# An antibody Fv against an archaeal CRM domain

One arginine stands out on the strands of our target, an archaeal CRM domain-containing protein: the starting antibody Fv surrounds it with acidic and aromatic side chains. Every structure and outcome here is a computed prediction, and nothing has been measured.

Here is the target: MAKDRFTPITVRIGKDGITDSVVSELSDQLSKRGLVKAKANRGMLNGSSERTDAFEGLADATGSLLVHSRGNIAVFWSGRS

And here is the starting Fv: VH: EVQLEQSGAELMKPGASVKISCKATGYTITDDYMEWIKQRPGHSLEWIGEIDVEDGEIYYNEKVKGKVTFTADASSNTAYMQLSSLTSEDSAVYYCARAEFPADYWGQGTTLTVSS VL: DIELTQSPATLSVTPGDSVSLSCRASQSVGFALHWYQQKSHESPRLLIKYVAFLESGIPSRFSGSGSGTDFTLSINSVETEDFGVYFCQQDYSYPVTFGGGTKLDIK

Folding the sequences together gives this model.
Amino acid sequence: MAKDRFTPITVRIGKDGITDSVVSELSDQLSKRGLVKAKANRGMLNGSSERTDAFEGLADATGSLLVHSRGNIAVFWSGRS
Amino acid sequence: EVQLEQSGAELMKPGASVKISCKATGYTITDDYMEWIKQRPGHSLEWIGEIDVEDGEIYYNEKVKGKVTFTADASSNTAYMQLSSLTSEDSAVYYCARAEFPADYWGQGTTLTVSS
Amino acid sequence: DIELTQSPATLSVTPGDSVSLSCRASQSVGFALHWYQQKSHESPRLLIKYVAFLESGIPSRFSGSGSGTDFTLSINSVETEDFGVYFCQQDYSYPVTFGGGTKLDIK
Repeated sequence: MAKDRFTPITVRIGKDGITDSVVSELSDQLSKRGLVKAKANRGMLNGSSERTDAFEGLADATGSLLVHSRGNIAVFWSGRS
Repeated sequence: EVQLEQSGAELMKPGASVKISCKATGYTITDDYMEWIKQRPGHSLEWIGEIDVEDGEIYYNEKVKGKVTFTADASSNTAYMQLSSLTSEDSAVYYCARAEFPADYWGQGTTLTVSS
Repeated sequence: DIELTQSPATLSVTPGDSVSLSCRASQSVGFALHWYQQKSHESPRLLIKYVAFLESGIPSRFSGSGSGTDFTLSINSVETEDFGVYFCQQDYSYPVTFGGGTKLDIK
């Protein structure tokens, strides 16, 4: 069955960065989808290095894999097929 | 159902400018990035760049910097690509695509022919 | 720019054969490697994302594997509708790049 022909950004990372609520929301979405797209709001993370570090930290905190990041978007995989 | 409808074929002279439109239905263009891809006959696909329509951030392939301009109009749910200073090397089919990482829906293509 | 080299350029097969198409990256692209099919006079169609995830609606005879720099698209028991050109694509780093394609022809 098609999981979702339209997959909007389901997790947003605001000015407070990687908060407990962001971690909890990503974990919840990963339990439902397997692959989850997150977006850091414009101006919240400075430069590609800071964005990559934040996204990798989020993967670690959720026990998931950062499979892709591009611009302010990151894609996480739960590790399950 | 998601669709991307592009403007029609263009026949242009060298040195001119052209603007190709990409109208989305079935989703809101501010939800995802919009990518633009070039394909010359018998060649592979060449990524031109993408725009984050929500916040206006643009990522161009360095090879086309200065030649290409991306814009979008959220009210008409339409993205645009303008090519300037056209040469025969710009003759190709141009696609817009929704970048849901990776591109999952593509427009039908717009054929551009640049001839002297 | 990350270069993707696809081989072979053309692969001629009979329906029912199983085939493997190769994509090699000039440097590691992690898991950010995707596969598209393009039939004559059509837009590309996404088949597989992130190395091995089948896009919705894609038949299970398609599968992907690989890691780092060396990736494979496999088609188990090719059907007549599978003939066309296959492209790999990376978006690990800007600029996004595509391979040169493998044309799958009927023998």

HC and LC mark the binder's heavy and light chains, each numbered sequentially; residues without a chain label are the target's. Our arginine is R70. Each mutant is built on the best design so far, the template, and compared with it.

## The HC loops near K37 and the LC near V67

We begin with E to P at HC position 100, and predicted affinity is about the same. The glutamate only grazes T7, P8 and K37, so there may be little to lose. Neighboring HC F101 gives up packing on K37 and H68 at no evident cost. We keep the starting template.

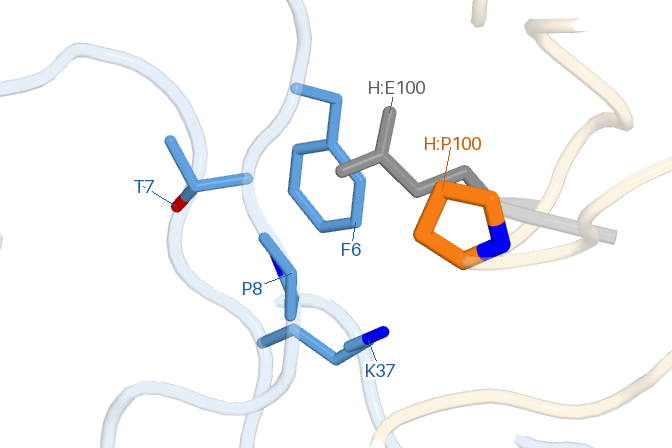
E to P at HC position 100 near T7, P8 and K37, with the old side chain gray, the new orange and target residues blue. Here and below, any dashes link polar atoms that lie close in one sampled model; the text counts only contacts that most of the models share.

With F to M at LC position 31, computed binding goes up. The phenylalanine rests on V67, while methionine reaches both V67 and W77, perhaps because a flexible chain follows this hydrophobic surface better than a ring. This mutant becomes the template.

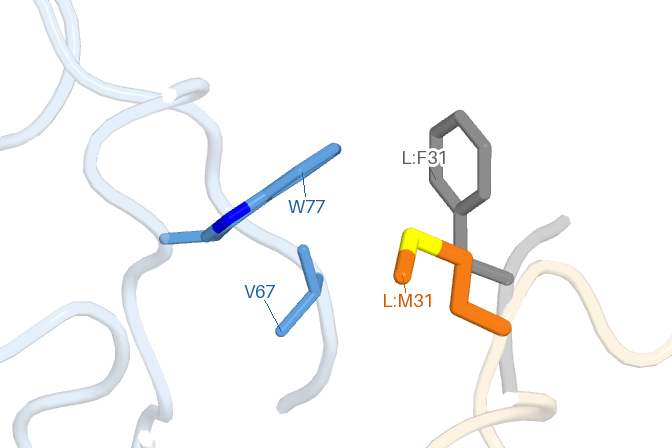
F to M at LC position 31, beside V67 and W77.

## The acidic HC loops and LC CDR2

D to F at HC position 32 is predicted to weaken binding. The aspartate forms a salt bridge with K37, which phenylalanine cannot do. That loss is a plausible cause, though the mutant has no reliable pose to inspect.

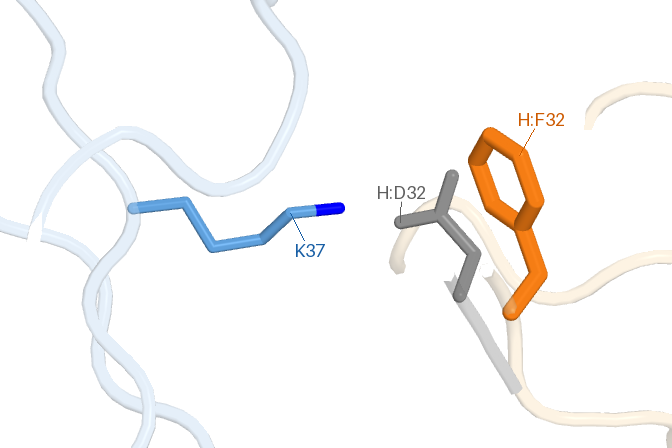
D to F at HC position 32, with K37.

The next mutant combines E to D at HC position 50, F to N at LC position 53 and L to G at LC position 54, and scores below the template. Its placement is uncertain. A shorter acid may struggle to reach R70, and asparagine may poorly replace a ring lying against F6, L35 and W77. The leucine only brushes D4.

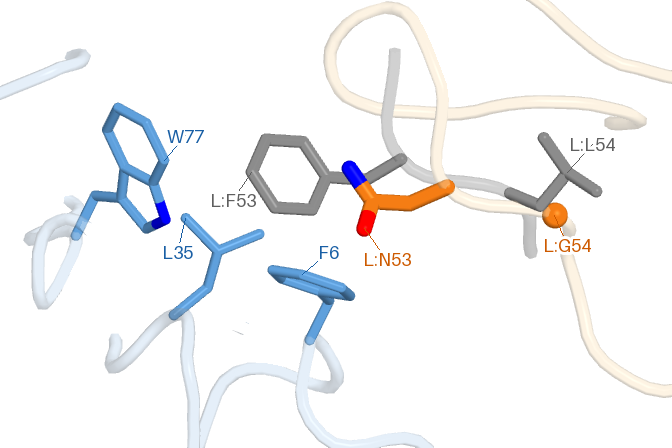
F to N at LC position 53 and L to G at 54, with F6, L35 and W77.

Now take D to S at HC position 32, E to D at 50 and E to Q at 54, plus Y to F at LC position 50. Predicted affinity is lower, again without a dependable pose. In the template, these acids pair with K37, R70, R12 and K39, and the tyrosine covers L35, H68 and V75. Weaker charge pairing is a likely cause, but we cannot single out a substitution.

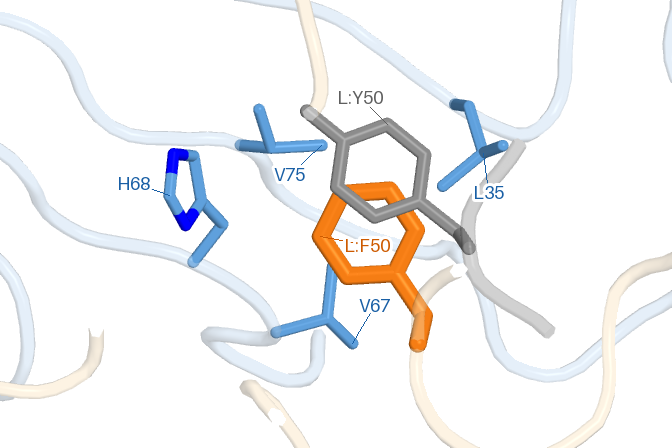
Y to F at LC position 50, among L35, V67, H68 and V75.

E to D at HC position 57 is superior by the score, and we carry it forward. Glutamate leans on R42 and hydrogen-bonds to N72, whereas aspartate forms a salt bridge with R42. The shorter chain seems to place its charge better, and HC D55 also regains a salt bridge with K39.

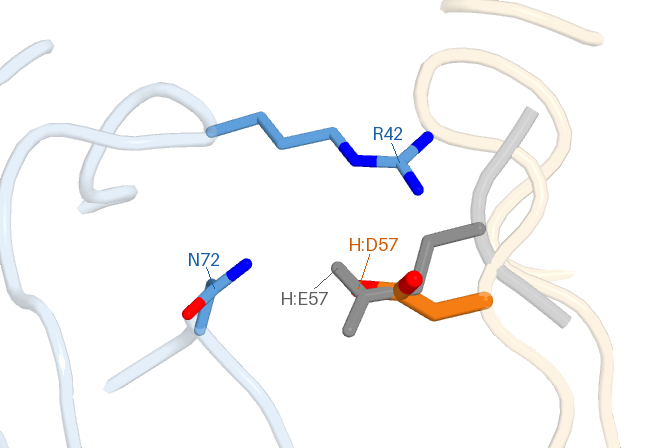
E to D at HC position 57, with R42 and N72.

## The LC across H68, R70 and W77

Together, D to S at HC position 31, A to V at LC position 32 and V to D at LC position 96 are predicted to strengthen binding. All join the template. HC position 31 makes no lasting contact either way, and LC V32 sits against H68 as alanine does. The clearest change is a new salt bridge from LC D96 to R70, while HC E35 loses its own. That exchange may help, but it is never tested alone.

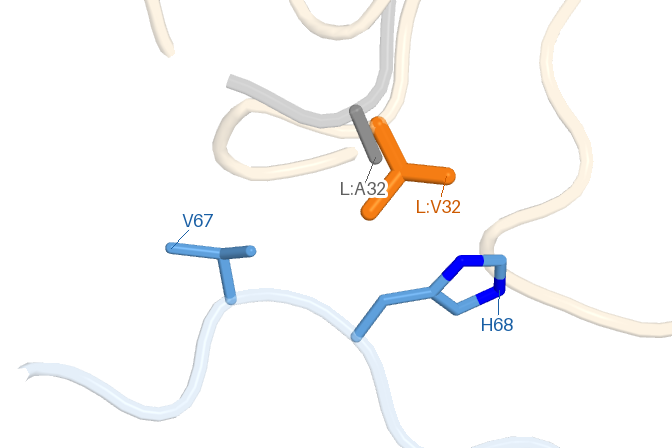
A to V at LC position 32, beside V67 and H68.

With A to M at LC position 52 and F to M at 53, predicted affinity is higher, giving a new template. LC M52 reaches W77, where alanine has no stable contact, and LC M53 holds L35 and W77 while trading G34 for F6. The pose shifts, bringing LC K49 onto F6 and LC L54 onto A2. Broader coverage of the hydrophobic patch and the target's N-terminus may explain the gain.

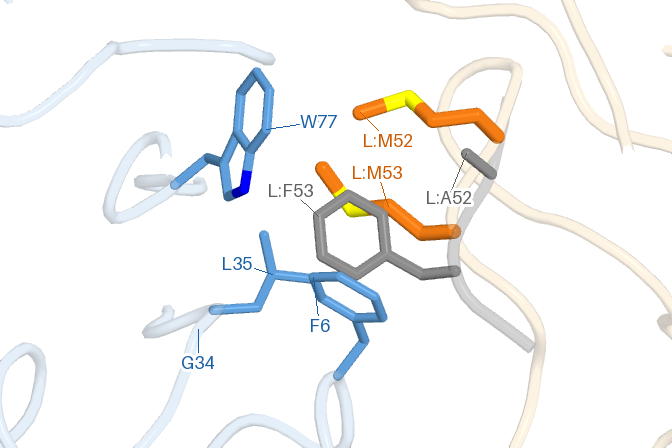
A to M at LC position 52 and F to M at 53, with F6, G34, L35 and W77.

## The CDR3 loops and the surroundings of K37

F to Y at HC position 101 with Y to T at LC position 94 is inferior by the score. The new HC tyrosine keeps the contacts with H68, R70 and I73. Threonine, however, hardly reaches R70, which LC Y94 both packs against and hydrogen-bonds to. That looks the likelier cost, although the added HC hydroxyl could contribute.

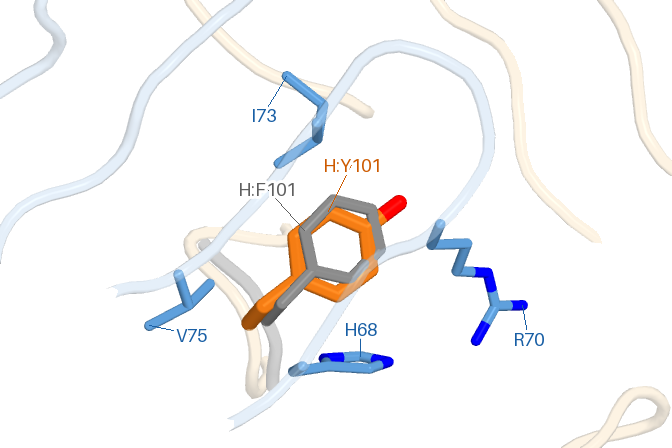
F to Y at HC position 101, with H68, R70, I73 and V75.

D to E at HC position 32 and G to D at 56 leave computed binding essentially unchanged, so the template stays. Either acid at HC position 32 pairs with K37, and HC position 56 only skims R42 before and after. HC E100 loses its salt bridge with K37.

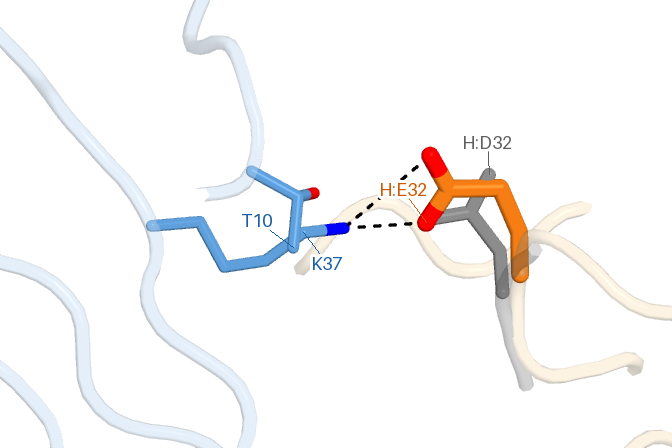
D to E at HC position 32, near T10 and K37.

D to E at HC position 32 returns with A to N at 99, E to Q at 100, and Y to K at LC position 92. This mutant scores above the template and replaces it. HC E32 holds K37, while HC Q100 exchanges a salt bridge with that lysine for packing on P8. HC N99 and LC K92 make only glancing new contacts, with R70 and H68 respectively. Less crowding of negative charge might help, but the contacts offer no clear explanation.

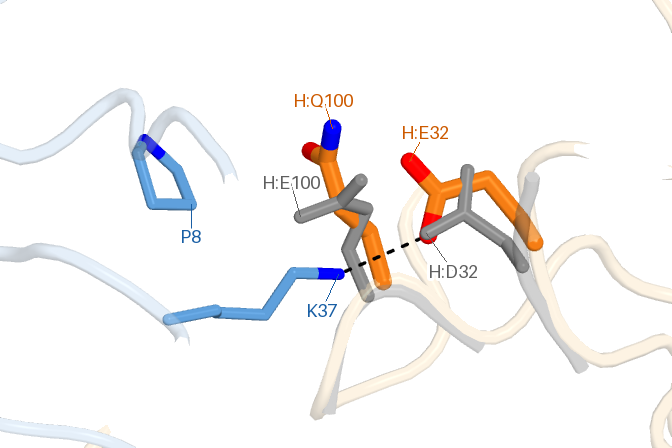
E to Q at HC position 100 and D to E at 32, with P8 and K37.

## The HC around N72, I73 and K39

Y to T at HC position 33 scores about level with the template and is not kept. Threonine loses the hydrogen bond to N72 and the packing on I73. New links from HC D55 to K39 and from HC Q100 to K37 may compensate.

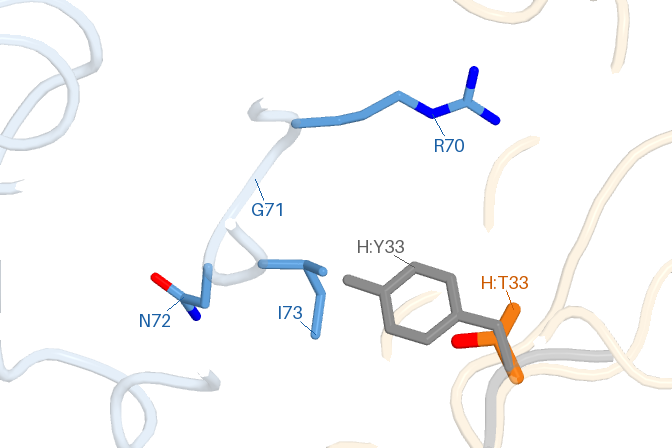
Y to T at HC position 33, with R70, G71, N72 and I73.

With D to T at HC position 52 and F to W at 101, computed binding goes down. Tryptophan adds K37 and R70 to the phenylalanine's contacts, but threonine gives up a salt bridge with K39, and hydrogen bonds to N72 disappear nearby. Extra packing apparently does not repay those losses.

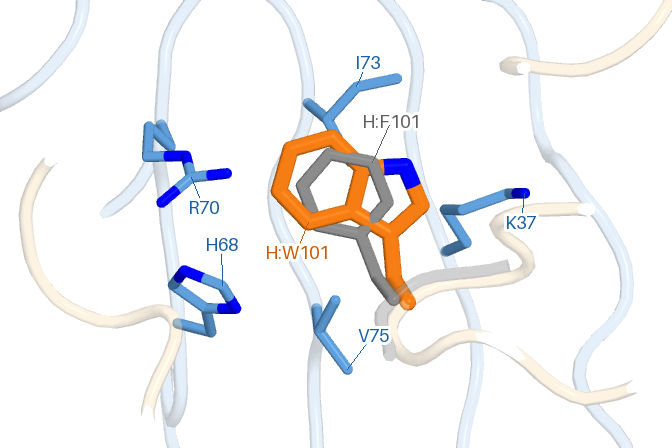
F to W at HC position 101, among K37, H68, R70 and I73.

Next come Y to T at HC position 33, E to W at 54, D to M at 55 and Q to W at 100. Predicted affinity is lower. HC T33 again loses touch, HC M55 keeps R42 but releases N72, and HC W100 spreads from P8 onto I9 and K37. HC W54 lies against N41, leaving the salt bridges with R12 and K39 behind. Removing acids from this basic surface is a reasonable suspect.

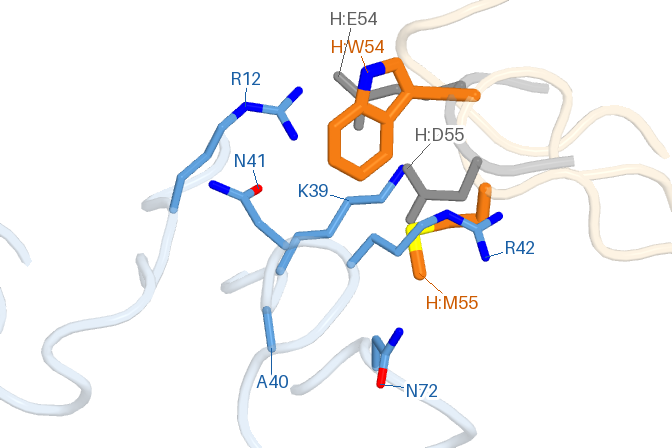
D to M at HC position 55 and E to W at 54, with R12, K39, N41, R42 and N72.

## From R12 across to the target's N-terminus

E to W at HC position 54, paired with V to D at LC position 32, is predicted to weaken binding. Tryptophan rests on R12 in place of the salt bridges with R12 and K39, while the aspartate stays against H68 and adds a hydrogen bond. The pose moves, and other HC acids pick up R12 and K39, but HC E50 loses R70. Either substitution could be responsible.

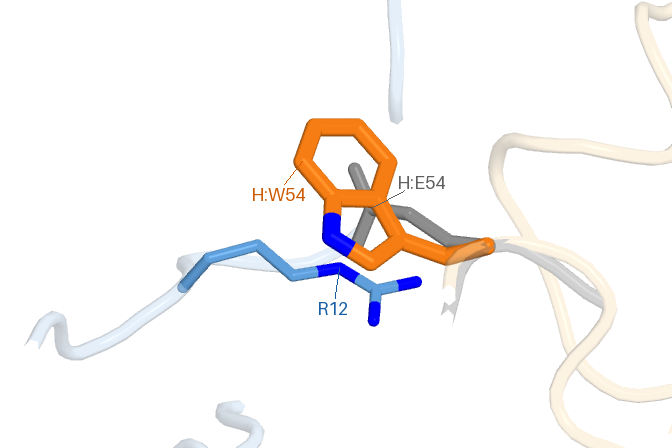
E to W at HC position 54 beside R12, with the old binder laid onto the new pose.

With M to S at LC position 31, Y to N at 50 and S to F at 56, computed binding goes down sharply. LC S31 lets go of V67 and W77. LC N50 just grazes V67, where tyrosine spans L35, V67, H68 and V75. LC F56 trades a hydrogen bond with D4 for packing on K3 and R5, and the pose shifts. Uncovering the hydrophobic patch probably accounts for much of the drop.

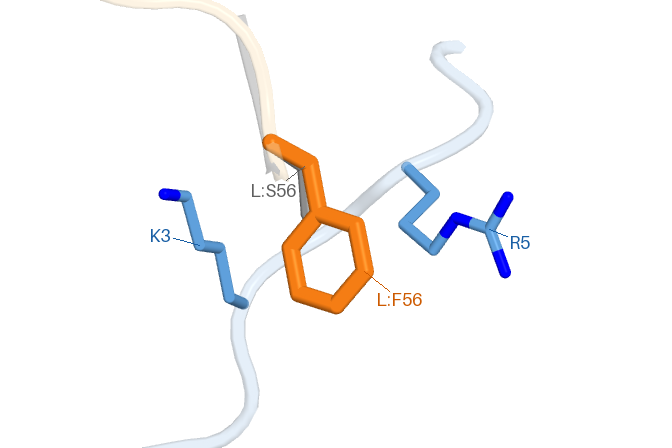
S to F at LC position 56 near K3 and R5, with the old binder laid onto the new pose.

## The whole interface

The best design is the template established by HC E32, N99 and Q100 with LC K92. It also carries HC S31 and D57, and LC M31, V32, M52, M53 and D96. Its predicted affinity is far higher than the starting Fv's, and its interface is modelled with confidence.

Here is its sequence: VH: EVQLEQSGAELMKPGASVKISCKATGYTITSEYMEWIKQRPGHSLEWIGEIDVEDGDIYYNEKVKGKVTFTADASSNTAYMQLSSLTSEDSAVYYCARNQFPADYWGQGTTLTVSS VL: DIELTQSPATLSVTPGDSVSLSCRASQSVGMVLHWYQQKSHESPRLLIKYVMMLESGIPSRFSGSGSGTDFTLSINSVETEDFGVYFCQQDKSYPDTFGGGTKLDIK

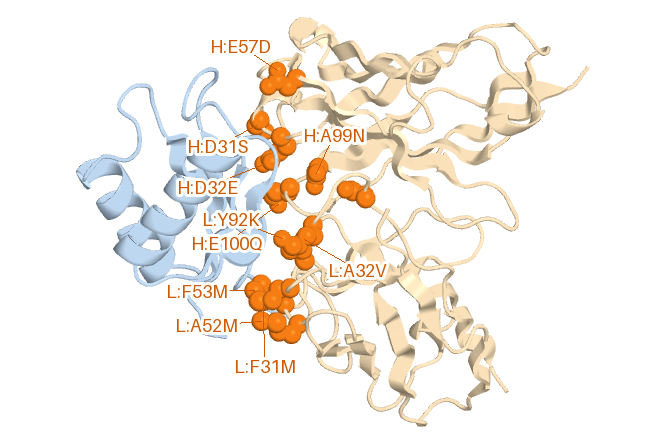
The final complex, with the target pale blue, the binder pale orange and side chains that differ from the start as orange spheres.

So what does this target want? On its basic side, the predictions favor acids: HC position 32 for K37, where either length serves, and HC D52 and E54 for K39 and R12. Around R70 they favor HC E50 and LC D96, with the ring of LC Y94 alongside. Aspartate is preferred to glutamate at HC position 57, although its salt bridge with R42 is not among the final contacts.

Across L35, V67, V75 and W77, they favor methionines at LC positions 31, 52 and 53 around the aromatic LC Y50. Nearby, the nonpolar LC V32 and HC F101 cover H68. HC positions 33 and 100 appear more tolerant.

The changes to avoid, judging mostly from combined substitutions, are trading the acids at HC positions 32, 52 and 54 for neutral or bulky residues, and putting small polar side chains where the LC covers the hydrophobic patch.